Target, a TFIIS central domain-containing protein: MRRHLDPEVACLAKEVRTEWKTFFEKHLDRPSIEVRSDPKTESFRKNAQKLLSEALELKMDHLLVENIERETFHLCSRLINGPYRRTVRALVFTLKHRAEIREQVKSGALPVGTFVQTHKK

Starting binder, a nanobody (VHH): QVQLQESGGGLVQPGGSLRLSCAASGFTFSEYYVNWVRQAPGEGREWVSSISDGKGNAYYADSVKGRFTIARDNVKNTLYLLMDSLKSDDTAVYYCARPDYYYYDYGNNYFSWGQGTQVTVSS

The site centered on target residues K59–E71 and E103–V112, mostly helical stretches engaged by the binder's three CDRs. Numbering is sequential along each chain, not by an antibody scheme, and all edits were to the binder. Structures and effects on binding were all computed, not measured.

The first design combined Y33→N (CDR1) and Y102→F (CDR3). Y33 had hydrogen-bonded to target E103 and lain against K106 and S107, while Y102 grazed target N67. Per the model, the pair probably impaired recognition severely. No reliable placement emerged, and neither edit could be blamed alone.

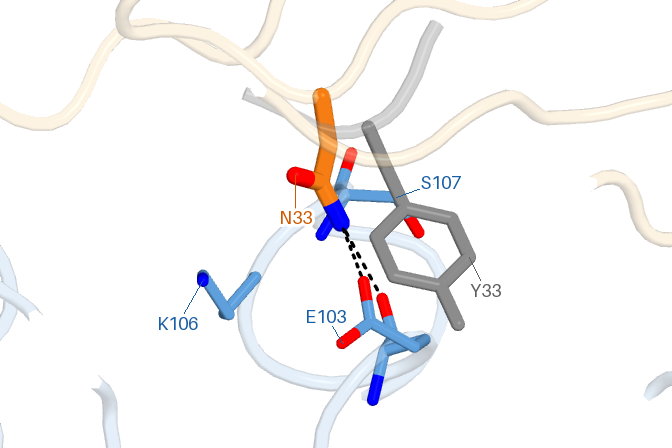
Y33→N beside target E103, K106 and S107, with the old side chain gray, the new one orange and target residues blue. In every panel, a dashed line is a polar contact in that particular model; the text counts only contacts that most of the models share.

Y106→L (CDR3) replaced a ring resting on target E71. Relative to the running best, predicted binding deteriorated. The leucine met target G113 and made a backbone hydrogen bond to T114, but the binder shifted. Its Y32, Y101 and Y103 each lost contacts, which may have outweighed the gain.

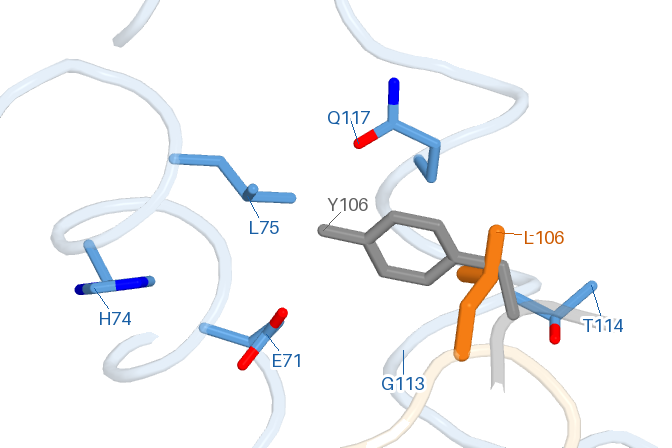
Y106→L with target E71, G113 and T114.

Y32→H (CDR1) and F111→N (CDR3) altered rings that touched target H62 and L63, and target G108, respectively. The computed effect was strongly detrimental. The binder could not be placed with confidence, and the loss of either ring's packing might have been responsible.

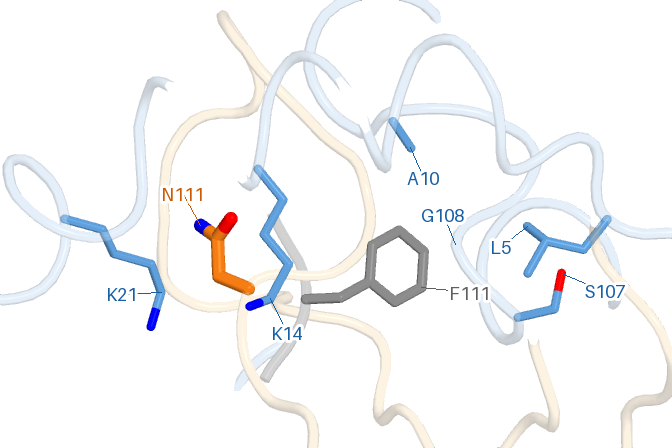
F111→N laid onto the earlier pose, with target S107 and G108.

Y59→F (CDR2) removed the hydroxyl from a residue that only brushed target E103. Modelled engagement fell far below the running best. The phenylalanine settled against E103, but the shifted binder lost Y33's hydrogen bond to that glutamate and Y101's packing against target K106 and V112, suggesting an indirect cost.

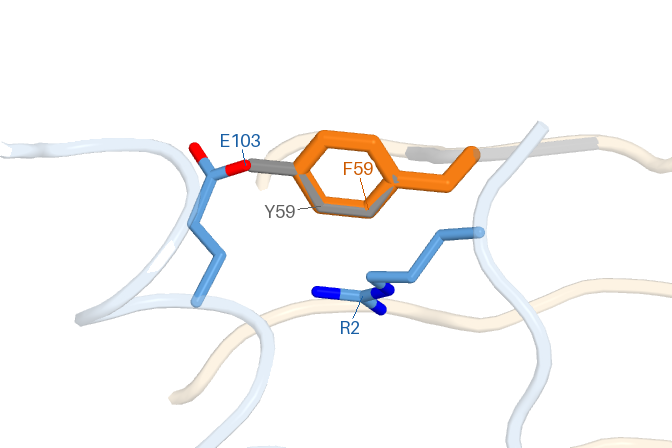
Y59→F with target R2 and E103, the old binder laid onto the new pose.

Y33→S was paired with D100→K (CDR3). Y33 had covered target E103, K106 and S107; D100 had bonded through its backbone to target N67 and sat near the like-charged E25. The model indicated that recognition was probably enhanced, and this design became the running best. S33 touched target S107, while K100 only skimmed L63 and N67. Binder N35 gained a hydrogen bond to the S107 backbone, and binder Y59 and P99 gained packing, although Y103 and N109 lost their hydrogen bonds. Reduced bulk, relief of charge repulsion or both may have helped.

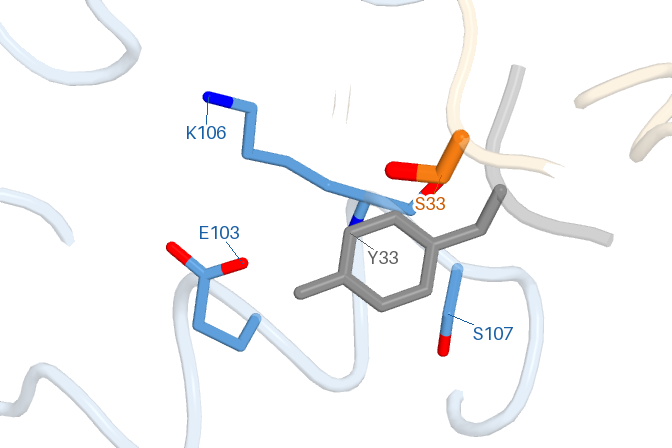
Y33→S with target E103, K106 and S107.

On that background, D53→E (CDR2) lengthened the salt-bridge partner of target K106, and Y110→F (CDR3) altered a ring lying on target P111. Binding was predicted to deteriorate. Both contacts survived a shift in pose and E53 also reached target L58, so the contacts did not explain the decline.

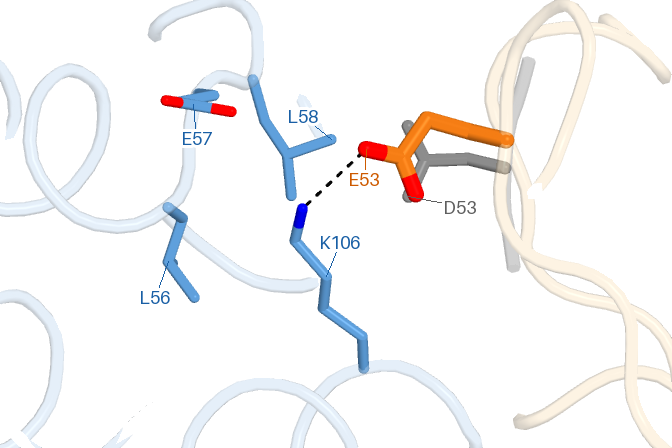
D53→E with target L58 and K106.

Y103→R (CDR3) replaced a tyrosine that by now had no stable target contact. The effect on computed binding was favorable, and the edit joined S33 and K100 in the running best. The arginine lay against target E71 and formed a salt bridge, probably giving an idle position a complementary partner.

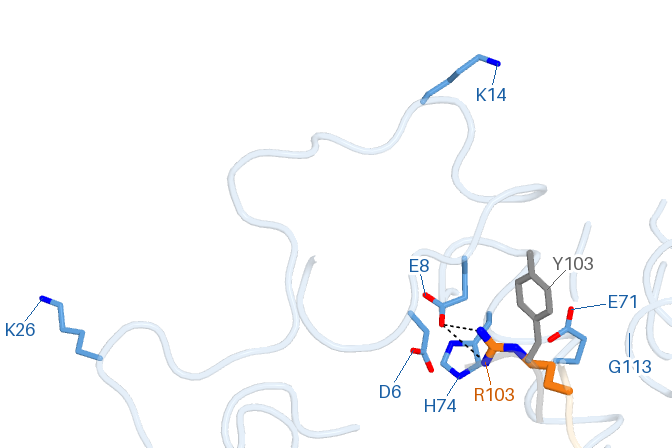
Y103→R with target E71, H74 and G113.

S52→T (CDR2) added a methyl group to a residue in marginal contact with target E103. Predicted engagement was greatly reduced. The threonine remained marginal, but the binder moved: S33 bonded to the backbone of target K106, and Y101 left target V112. A branched side chain may have fitted poorly here.

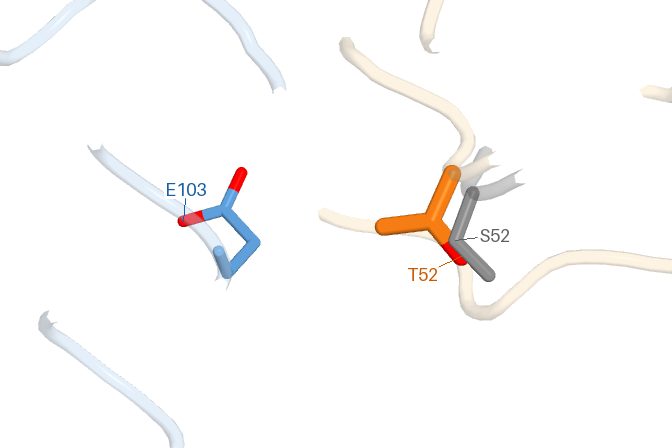
S52→T beside target E103.

K100→D and R103→Y restored two starting residues. K100 had skimmed target L63 and N67, and R103 had paired with target E71. Per the model, recognition was probably much impaired. The binder adopted a different pose in which neither residue held a contact. Only Y33→S separated this design from the start, suggesting that serine alone did not account for the earlier gain.

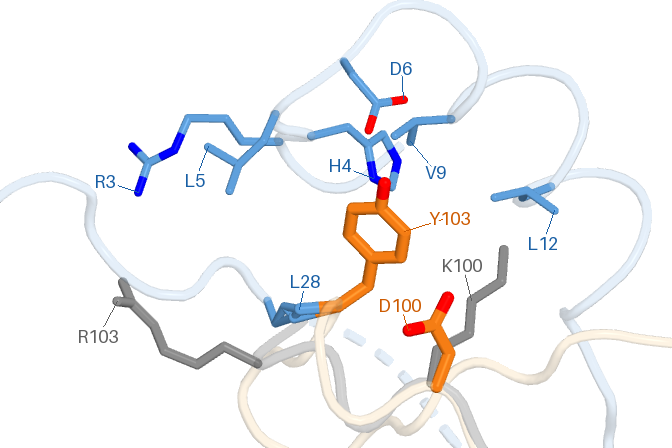
K100→D and R103→Y with target R3, H4, L5 and D6, the old binder laid onto the new pose.

Y32→V removed the ring that rested on target H62. Against the running best, modelled binding deteriorated sharply. Valine found no lasting partner, and binder E31 lost its salt bridge to target K59. Despite new packing by binder S33 and Y106, the ring appeared to be needed to seat CDR1.

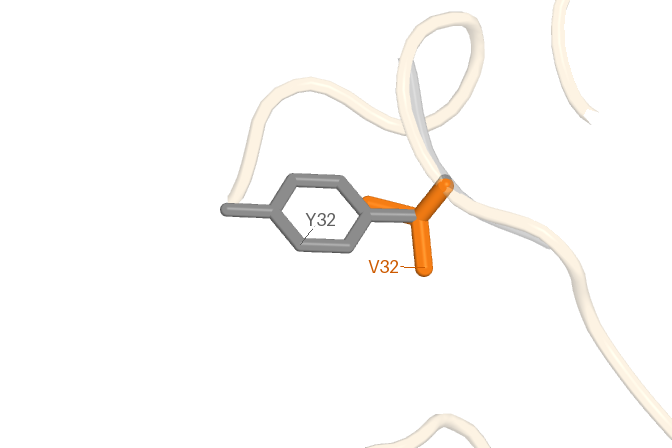
Y32→V, the old binder laid onto the new pose, with no target residue near enough to draw.

Y101→K (CDR3) replaced a tyrosine nestled among target H62, L63, L64, K106 and V112, with hydrogen bonds to N67 and the K106 backbone. The predicted effect was highly detrimental. No dependable complex was obtained, presumably because a flexible, charged chain could not substitute for a ring in this largely nonpolar pocket.

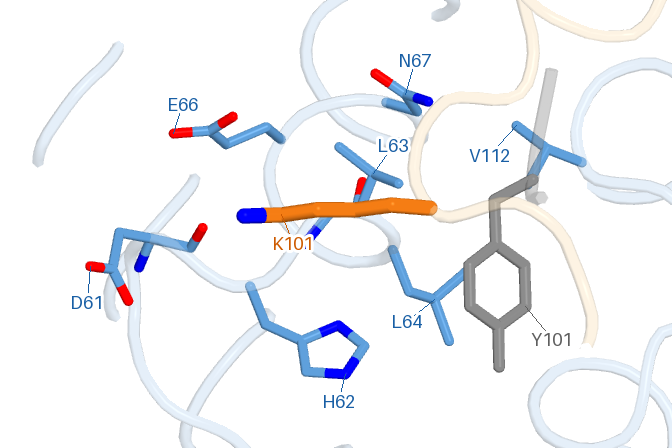
Y101→K laid onto the earlier pose, with target H62, L63, L64, N67 and V112.

D53→N neutralized the partner of target K106 while keeping its size. Computed engagement dropped steeply, and the binder's placement became uncertain. Because the shape hardly changed, the lost salt bridge was the likely cause.

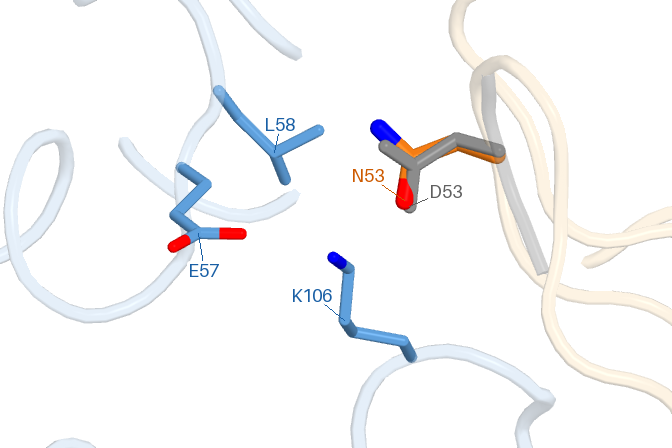
D53→N laid onto the earlier pose, with target E57, L58 and K106.

S52→Y and Y59→Q changed two neighbors of target E103, the first scarcely touching it and the second pressed against it. In the model, recognition probably suffered heavily. No trustworthy pose was found; crowding at position 52 or loss of the ring at 59 could have contributed.

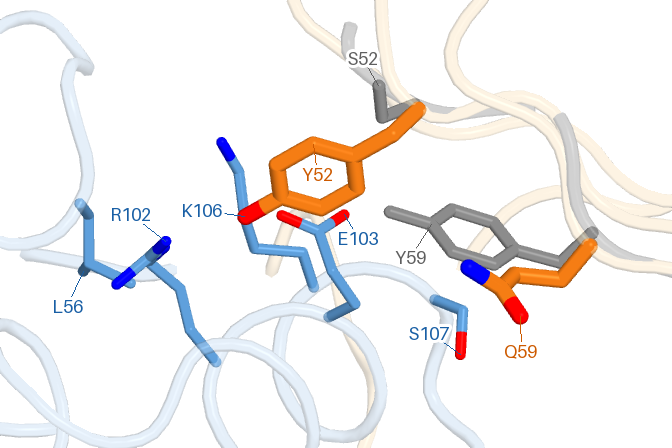
S52→Y and Y59→Q laid onto the earlier pose, with target R102, E103 and K106.

R103→S shortened the residue salt-bridged to target E71. Predicted binding persisted about unchanged, and the running best kept its arginine. Serine hydrogen-bonded to E71, and its backbone bonded to that of target G113. These bonds apparently compensated for the missing charge.

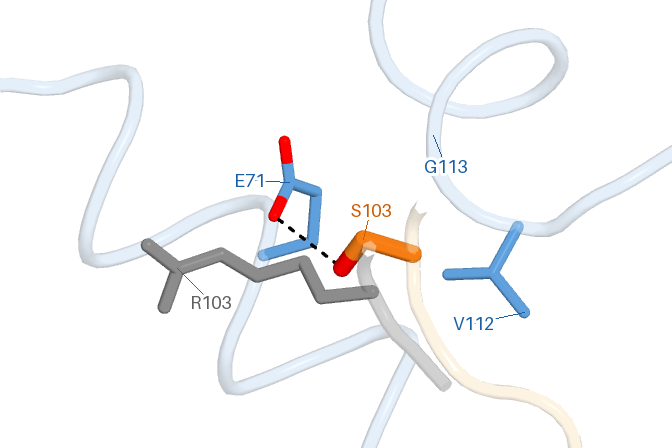
R103→S with target E71, V112 and G113, the old binder laid onto the new pose.

P99→Y (CDR3) was combined with Y110→F. P99 had sat on target S107 and G108; Y110 had covered target G108 and P111 and bonded to the V112 backbone. The modelled effect was detrimental. In a different pose, Y99 met target H74, S77 and R78, and F110 met H74. Either the added bulk or the missing hydroxyl may have unsettled the original fit.

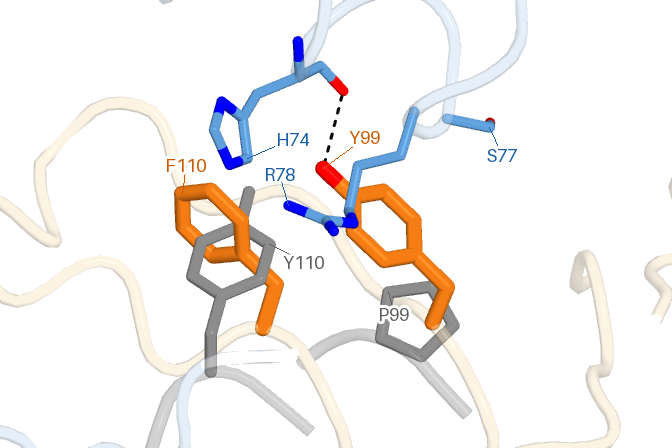
P99→Y and Y110→F with target H74, S77 and R78, the old binder laid onto the new pose.

Y32→R and K100→I replaced the ring on target H62 and the lysine near target L63 and N67. Expected engagement was far lower than for the running best. The binder docked differently, with R32 just grazing H62 and I100 lacking a steady partner. This was consistent with a need for the ring at 32, though the edits were not separated.

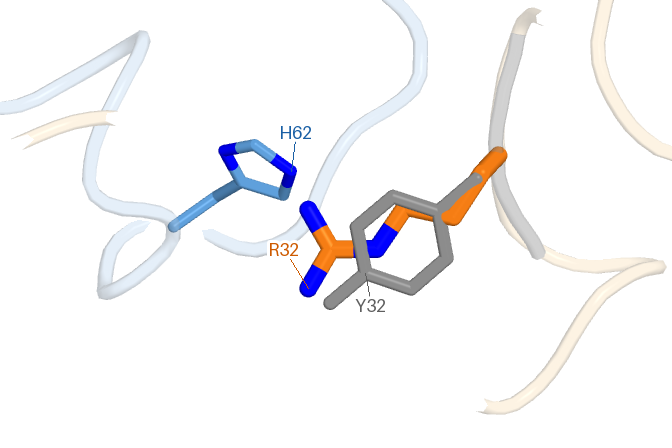
Y32→R with target H62, the old binder laid onto the new pose.

The best design overall carried Y33→S, D100→K and Y103→R. It was predicted to bind far better than the start, with a confidently modelled interface.

Final binder: QVQLQESGGGLVQPGGSLRLSCAASGFTFSEYSVNWVRQAPGEGREWVSSISDGKGNAYYADSVKGRFTIARDNVKNTLYLLMDSLKSDDTAVYYCARPKYYRYDYGNNYFSWGQGTQVTVSS

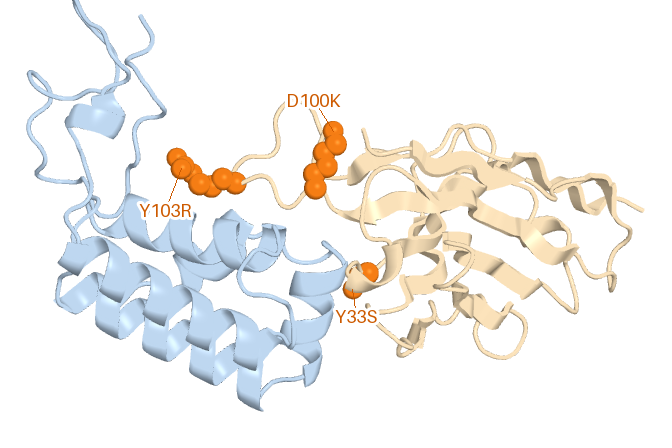
The final complex, with the target pale blue, the binder pale orange and the side chains from Y33→S, D100→K and Y103→R as orange spheres.

Taken together, the predictions favored a binder with aromatic Y101 in the pocket around target L63, L64 and V112, a tyrosine at 32 against target H62, and an aspartate at 53 facing target K106. Binder position 103 did best with a polar partner for target E71, either arginine or serine, and S33 and K100 were favored as a pair. Supporting contacts joined binder E31 to target K59, and binder N35, P99, Y110 and F111 to the target's S107–V112 stretch. The predictions disfavored replacing the binder's tyrosines at 32, 59 or 101, neutralizing 53, enlarging S52 or placing leucine at 106. Even a single added methyl group or missing hydroxyl in CDR2 carried a large predicted cost.